# Design review: a minibinder for inosine-5'-monophosphate dehydrogenase

The target was inosine-5'-monophosphate dehydrogenase from Euryarchaeota, possibly a single domain of it.

Target sequence: MAREFGLEVRDVMTYPAITEDEDASVAKISKDMKMSEIGSLVITKEDKPVGIVTDRDIVIKVMMKGRNPGKLKVKEIMSSPLVTIEADTSLRGACKLLLEKGIRRLLVIEDGELVGIVSLRNIVTREPMHVRKYLF

Starting binder sequence: MEFLEIARKLYRRPKEATPEQVAEVLRALGEDAEEFLRKNAGKSAKIIALKVLQEFYLKFGRKGQEFVAAQ

In silico complex, binder last:
């Protein structure tokens, strides 16, 4: 009933979150993004979220710097300050948190477990994030 | 196909995933279901279901995502 008057993070998030271990190569991460067509992945250490990596990170931190993605571990380019939000949070609440923290993405938690990723773009377009086509 | 409907169930009710459902989807994807379940022994049904959906997405991309999200 309450949902009839407002969308929640779960309604627009990228679900499920695609995860990879922090020691995975950037080349593996890039392949995951290509194959899944999802441009934001959660990086884990022992199955616990420790960072986020995006197709934008690969362009800026790897390609534009001429680095070898086969020799880089994703933990070297991921964003480490993680901010979480509950799946039943309003879109307004999510926007406020993104802007307040000055970050592009939030990890979505449900029942204590990672379920998704949400960004301002998800909220504005009301659609999951997909990999940027011009990269793949 | 039965595995496609199982993937929808994993998407909608990941907490209710069973080892049999997980194995059926993984085998349809060409993955080693026994190795997968062994590597993920002790994890919750929800986590296992979401990892299986990750494999499904790696195989089918956006079309797979749209299929499991459809009514």
């Amino acid at each position: 009933m309450a949902r009839e008057f407002g969308l929640e993070v779960r309604d627009v998030m990228t679900y499920p979150a695609i995860t990879e271990d922090e020691d995975a190569s950037v080349a593996k991460i890039s392949k995951d993004m290509k194959m899944s067509e999802i441009g934001s992945l959660v990086i884990t250490k022992e199955d616990k979220p420790v960072g986020i990596v995006t197709d934008r990170d690969i362009v800026i931190k790897v390609m534009m710097k001429g680095r070898n993605p086969g020799k880089l571990k994703v933990k070297e380019i991921m964003s480490s300050p993680l901010v979480t939000i509950e799946a039943d949070t309003s879109l307004r609440g999510a926007c406020k948190l993104l802007l307040e923290k000055g970050i592009r993405r939030l990890l979505v938690i449900e029942d204590g477990e990672l379920v998704g990723i949400v960004s301002l773009r998800n909220i504005v377009t009301r659609e999951p994030m997909h990999v940027r086509k011009y990269l793949f | 196909m039965e595995f496609l409907e199982i993937a929808r169930k994993l998407y909608r009710r990941p907490k209710e995933a069973t080892p049999e459902q997980v194995a059926e989807v993984l085998r349809a994807l060409g993955e080693d279901a026994e190795e997968f379940l062994r590597k993920n022994a002790g994890k919750s049904a929800k986590i296992i279901a979401l990892k299986v959906l990750q494999e499904f997405y790696l195989k089918f991309g956006r079309k797979g995502q749209e299929f499991v999200a459809a009514q």

All structures and binding effects described here came from computation, not measurement.

## 1. L53->Y and L58->I

On binder helix 4, L53 rested against target P16 and L58 against target D32. Replacing both was predicted to be very harmful, and the starting design remained the baseline. No reliable binding pose emerged. The larger ring or the branched isoleucine may have fitted poorly.

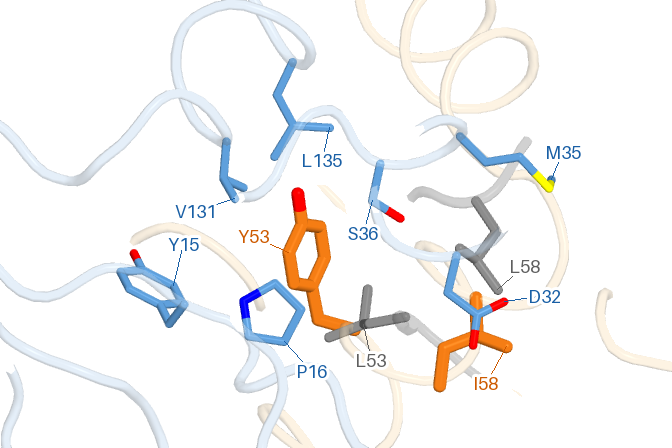
L53->Y and L58->I near target P16 and D32, with old side chains gray, new ones orange and target residues blue. In every panel, a dashed line is a polar contact in that particular model; the discussion ignores those that don't recur across predictions.

## 2. K46->R and V68->L

Binder K46, on helix 4, formed salt bridges with target E110 and D111, hydrogen-bonded to the E110 backbone and touched E113. V68, on binder helix 5, had no lasting contact. This design came out ahead in the prediction and became the baseline. R46 kept the polar contacts, added a salt bridge to target E113 and lay against V115. Arginine's broad charged group probably suited this acidic patch, although V68->L may also have contributed.

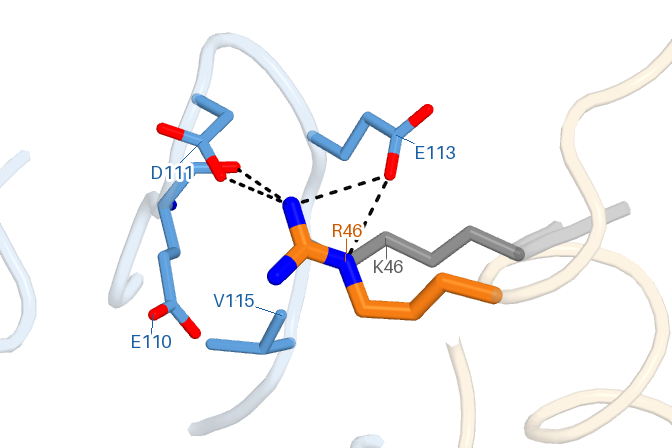
K46->R beside target E110, D111, E113 and V115.

## 3. L58->P, G61->F and R62->V

Binder L58 touched target D32, loop residue G61 grazed target M35 to E37, and R62 on helix 5 held target E37 by a backbone hydrogen bond and a salt bridge. The prediction put this design far behind, with no dependable pose. Proline may have broken helix 4, or phenylalanine crowded the loop.

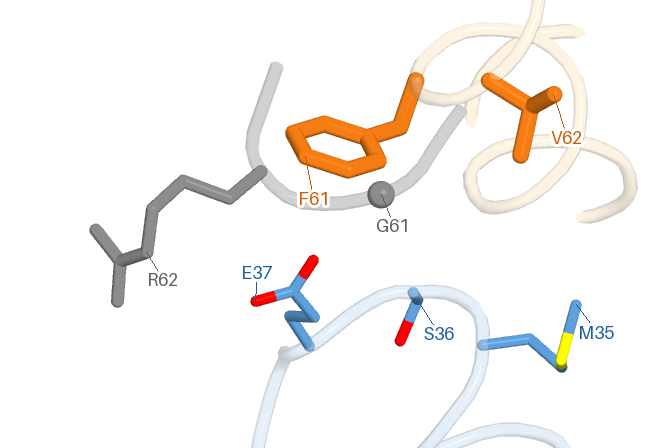
G61->F and R62->V overlaid on the baseline pose near target M35, S36 and E37.

## 4. Y11->L and I47->R

Y11, on binder helix 1, lay against target Y15 and bonded to it through its own backbone. I47, on helix 4, touched target E113. The pair was predicted to be strongly harmful. L11 still touched Y15 but lost the hydrogen bond, while R47 formed a salt bridge with target D47. Binder L53 and Y57 also lost contacts, suggesting a wider disturbance that the new bridge could not offset.

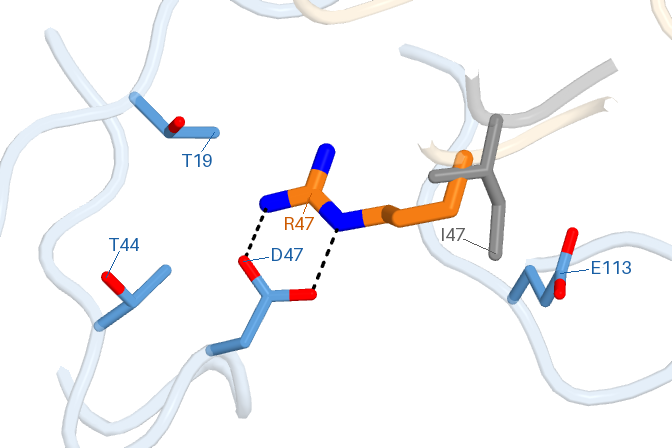
I47->R near target D47 and E113.

## 5. Y11->M and Q54->R

Binder Y11 engaged target Y15, while Q54 on helix 4 touched target I18 and hydrogen-bonded to the T19 backbone. This design fell far behind in the prediction and could not be placed reliably. Arginine may have been too long for that backbone contact, though losing the Y11 ring could also have mattered.

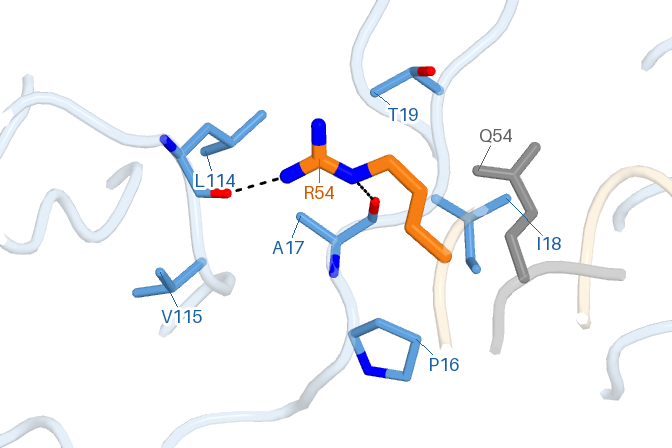
Q54->R near target I18 and T19.

## 6. L58->A and R62->M

Binder L58 met target D32, and binder R62 paired with target E37. These mutations were predicted to do severe harm. The pose became uncertain, perhaps because alanine offered less packing surface and methionine could not form the salt bridge.

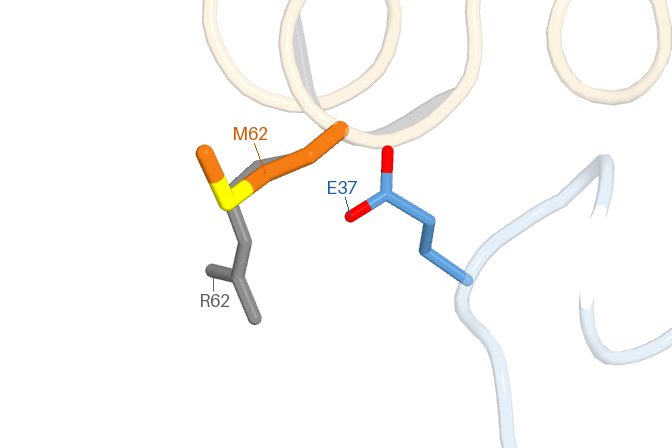
R62->M overlaid on the baseline pose beside target E37.

## 7. S44->V and L50->D

Binder loop residue S44 hydrogen-bonded to target E113, and L50 on helix 4 nestled among target Y15, P16 and V115. In the prediction, the design came out far behind and lacked a credible pose. Burying a charge in that hydrophobic patch was probably costly, and valine also removed serine's hydroxyl.

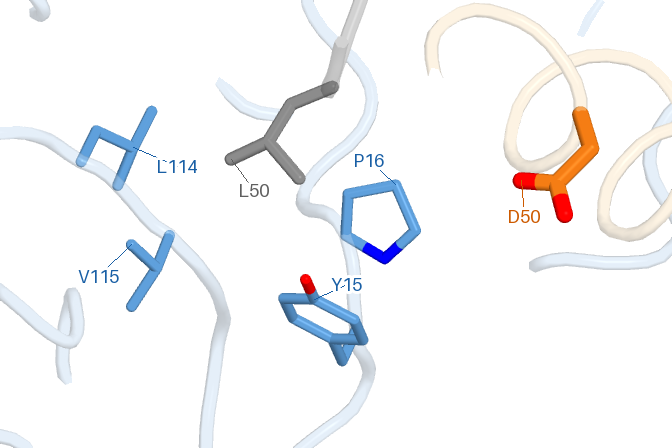
L50->D overlaid on the baseline pose among target Y15, P16 and V115.

## 8. K15->Y and I47->K

Binder loop residue K15 formed a salt bridge with target D111, and binder I47 touched target E113. The pair was predicted to be harmless but brought no gain, so it was not kept. The new tyrosine made no stable contact, while K47 touched target D47 and hydrogen-bonded to its backbone. Either both positions were tolerant, or a loss and a gain cancelled.

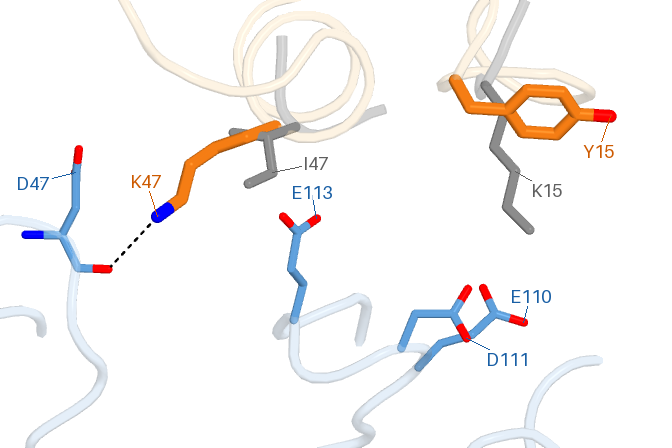
I47->K and K15->Y near target D47, D111 and E113.

## 9. Y11->K, L58->M and G61->T

Binder Y11 and L58 contacted target Y15 and D32 respectively, and G61 skimmed target M35 to E37. Heavy harm was predicted, and no pose could be trusted. Losing the aromatic ring or the flexible glycine may have been responsible, but the three effects could not be separated.

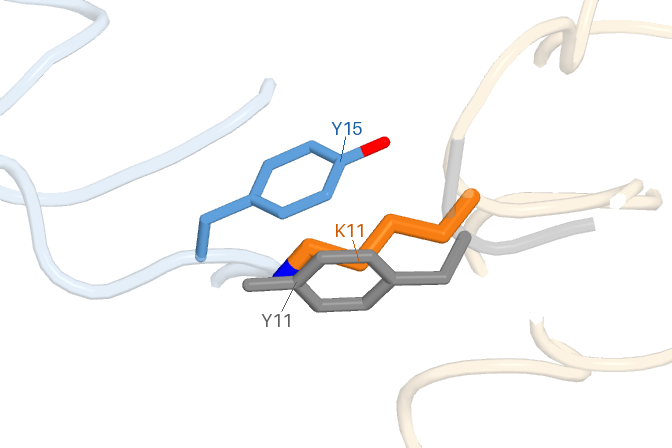
Y11->K overlaid on the baseline pose beside target Y15.

## 10. S44->P and Q54->L

Binder S44 hydrogen-bonded to target E113, and Q54 to the backbone of target T19. The design came out far behind in the prediction, with its placement unresolved. Neither new side chain could make those bonds, which plausibly explained the loss.

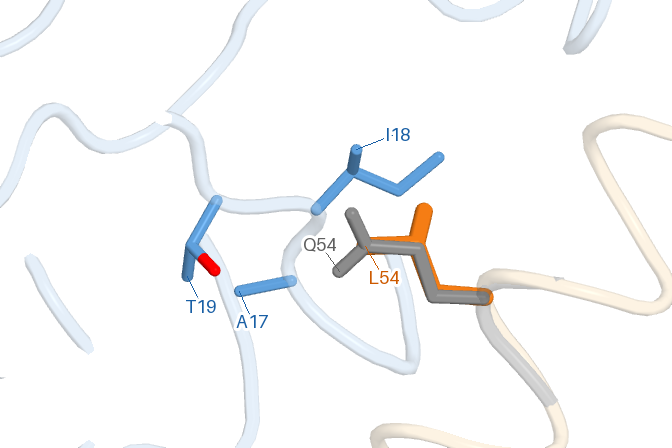
Q54->L overlaid on the baseline pose near target A17, I18 and T19.

## 11. Y57->Q and R62->E

Y57, on binder helix 4, lay across target Y15, P16, I18 and I38 and hydrogen-bonded to the Y15 backbone. Binder R62 paired with target E37. Changing both was predicted to be very harmful and left no convincing pose. Glutamine probably could not replace the ring's packing, and glutamate may have repelled E37.

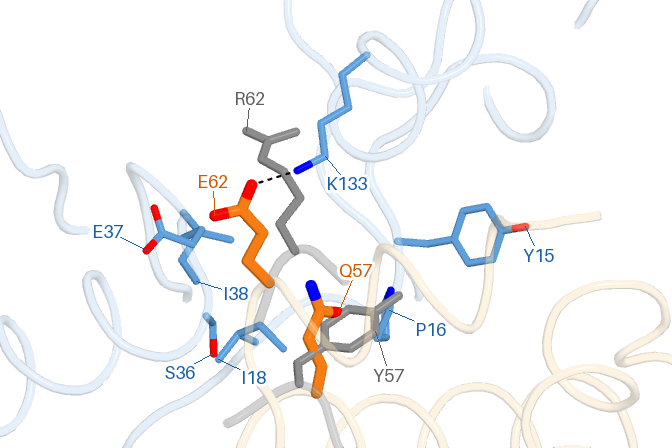
Y57->Q and R62->E near target Y15, P16, I18, E37 and I38.

## 12. R38->A and I47->Q

R38, on binder helix 3, had no lasting target contact, and I47 touched target E113. The pair was predicted to be helpful and joined the baseline. Q47 still touched E113, and A38 made no stable contact. A polar amide may have suited the acidic neighbour better, but the contacts did not reveal which mutation helped.

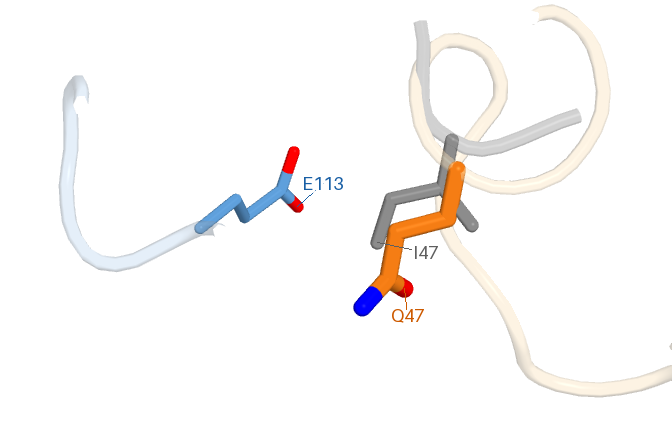
I47->Q beside target E113.

## 13. Y57->F and R62->K

Binder Y57 bonded to the target Y15 backbone amid hydrophobic contacts, and R62 held target E37. The design came out behind in the prediction. F57 retained only target P16, K62 touched E37 without the polar bonds, and binder Q65 lost target I38. The tyrosine hydroxyl may have held the ring in place, though the lysine could share the blame.

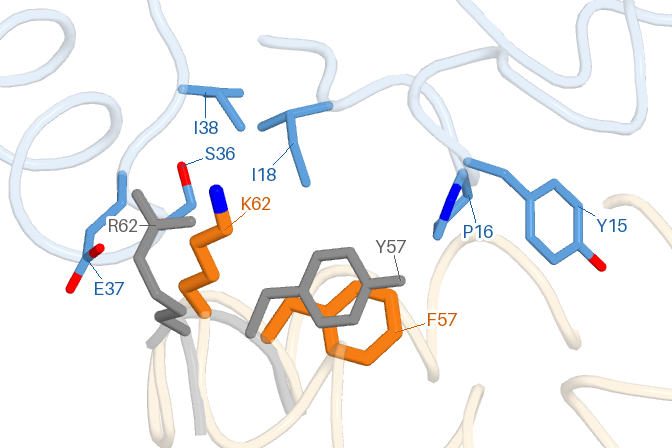
Y57->F and R62->K near target Y15, P16, E37 and I38.

## 14. E2->R, F3->Y and E31->I

Binder E2 and F3, on helix 1, and loop residue E31 had no persistent target contacts. The prediction put this design ahead, and it became the baseline. The new residues made no such contacts either, so the interface did not explain the gain. A more positive overall charge might have suited the acidic site.

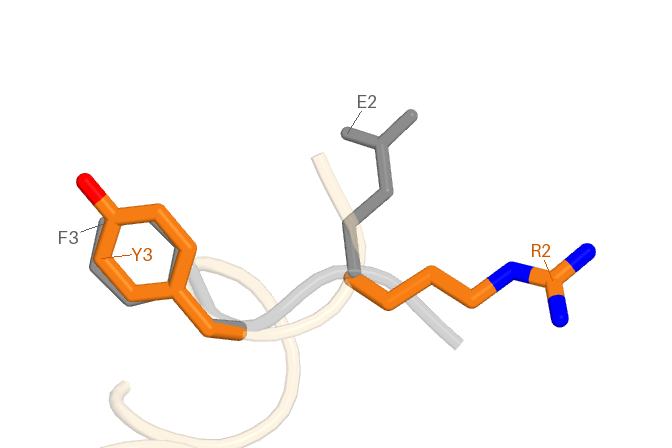
E2->R and F3->Y, with the old binder overlaid on the new pose and no target residue near enough to draw.

## 15. L53->K and A69->E

Binder L53 rested on target P16, while A69 on helix 5 had no regular partner. These mutations were predicted to be strongly harmful, and no reliable pose remained. A charge beside the nonpolar proline was a likely cause, although it was not tested alone.

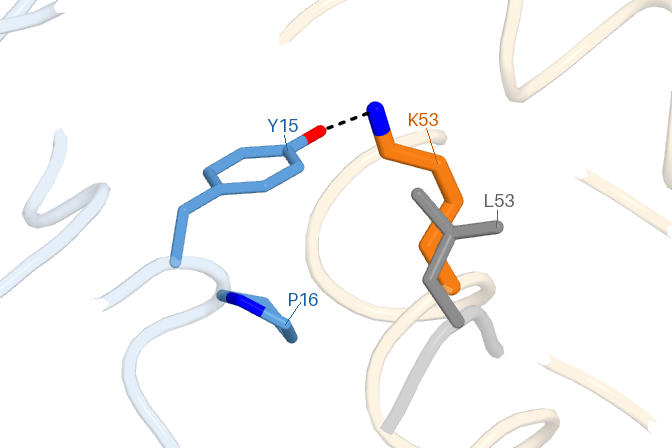
L53->K near target Y15 and P16.

## 16. S44->E and G61->V

Binder S44 bonded to target E113, and G61 brushed target M35 to E37. This design landed far behind in the prediction. The binder shifted: E44 only grazed E113, V61 met target S36 and Y134, and helix 1 reached target V131, L135 and F136. Binder Y57 lost target Y15, and Q47 lost target E113. Charge repulsion and added loop bulk may have displaced it.

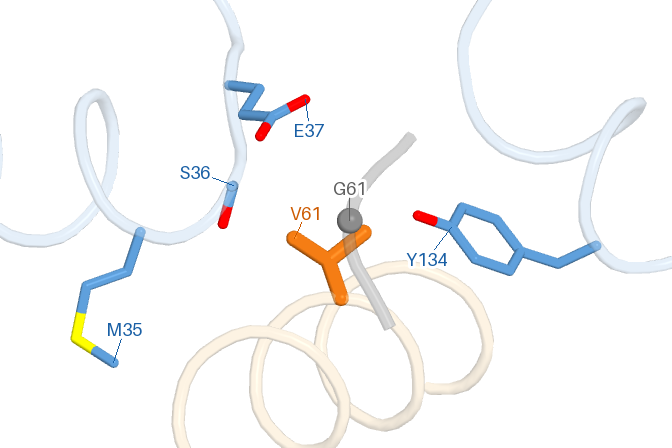
G61->V near target S36, E37 and Y134.

## 17. Y11->L and Q65->L

Binder Y11 engaged target Y15, while Q65 on helix 5 hydrogen-bonded to the target S36 backbone and touched I38. The predicted harm was large. In a shifted pose, L11 kept target Y15 and both leucines reached target V131. Binder L50 and L53 left target P16, and Y57 switched its hydrogen bond to target S36. The leucines may have favored a competing hydrophobic surface.

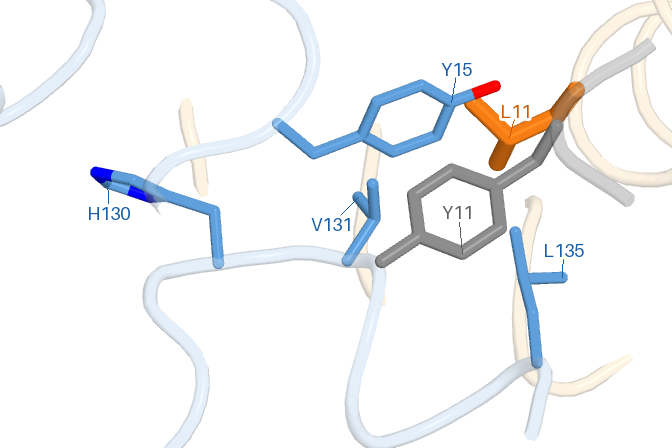
Y11->L near target Y15, V131 and L135.

## 18. R62->H and Q65->I

In this baseline, binder R62 bonded to target E37 only through its own backbone, and Q65 held target S36 and I38. The design came out behind in the prediction and was not kept. H62 only brushed target S36 and E37, and I65 scarcely reached target Y15 and P16. Losing the hydrogen bonds probably loosened helix 5 from the target.

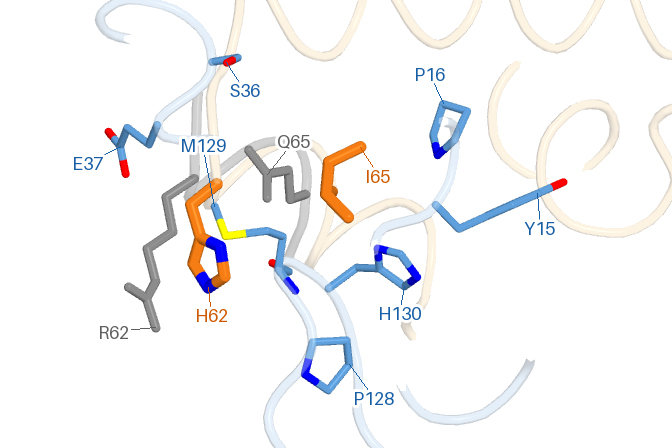
R62->H and Q65->I near target Y15, P16, S36 and E37.

## The final design and what the predictions favored

Design 14 was the best overall and came out far ahead of the start in the prediction. It carried E2->R, F3->Y, E31->I, R38->A, K46->R, I47->Q and V68->L.

Final binder sequence: MRYLEIARKLYRRPKEATPEQVAEVLRALGIDAEEFLAKNAGKSARQIALKVLQEFYLKFGRKGQEFLAAQ

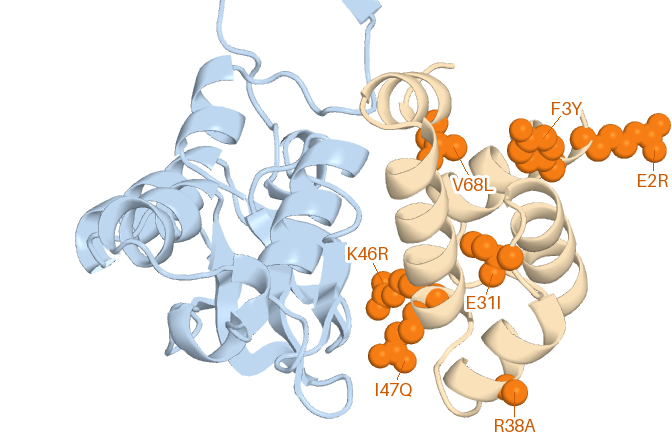
The final complex, with the target pale blue, the binder pale orange and side chains that differ from the start as orange spheres.

Every design combined mutations, so preferences at single positions remained inferences. The predictions favored a hydrophobic centre on binder helix 4, with L50, L53 and Y57 covering target Y15, P16, I18, I38 and V115. Binder Y11 and L58 flanked it, and every design replacing either fell far behind.

Around that centre, the predictions favored side chains that hydrogen-bonded to the target backbone: tyrosine at binder position 57 and glutamine at 54 and 65. Facing the acidic target E110, D111 and E113, they favored arginine at 46, serine at 44 and glutamine at 47. Arginine was also preferred at binder position 62, beside target E37.

They disfavored charges at binder positions 50 and 53, larger residues at G61, prolines at 44 and 58, and acidic side chains facing the target's glutamates. New contacts near target V131 to F136 did not compensate for a weaker predicted hold around target Y15 and P16.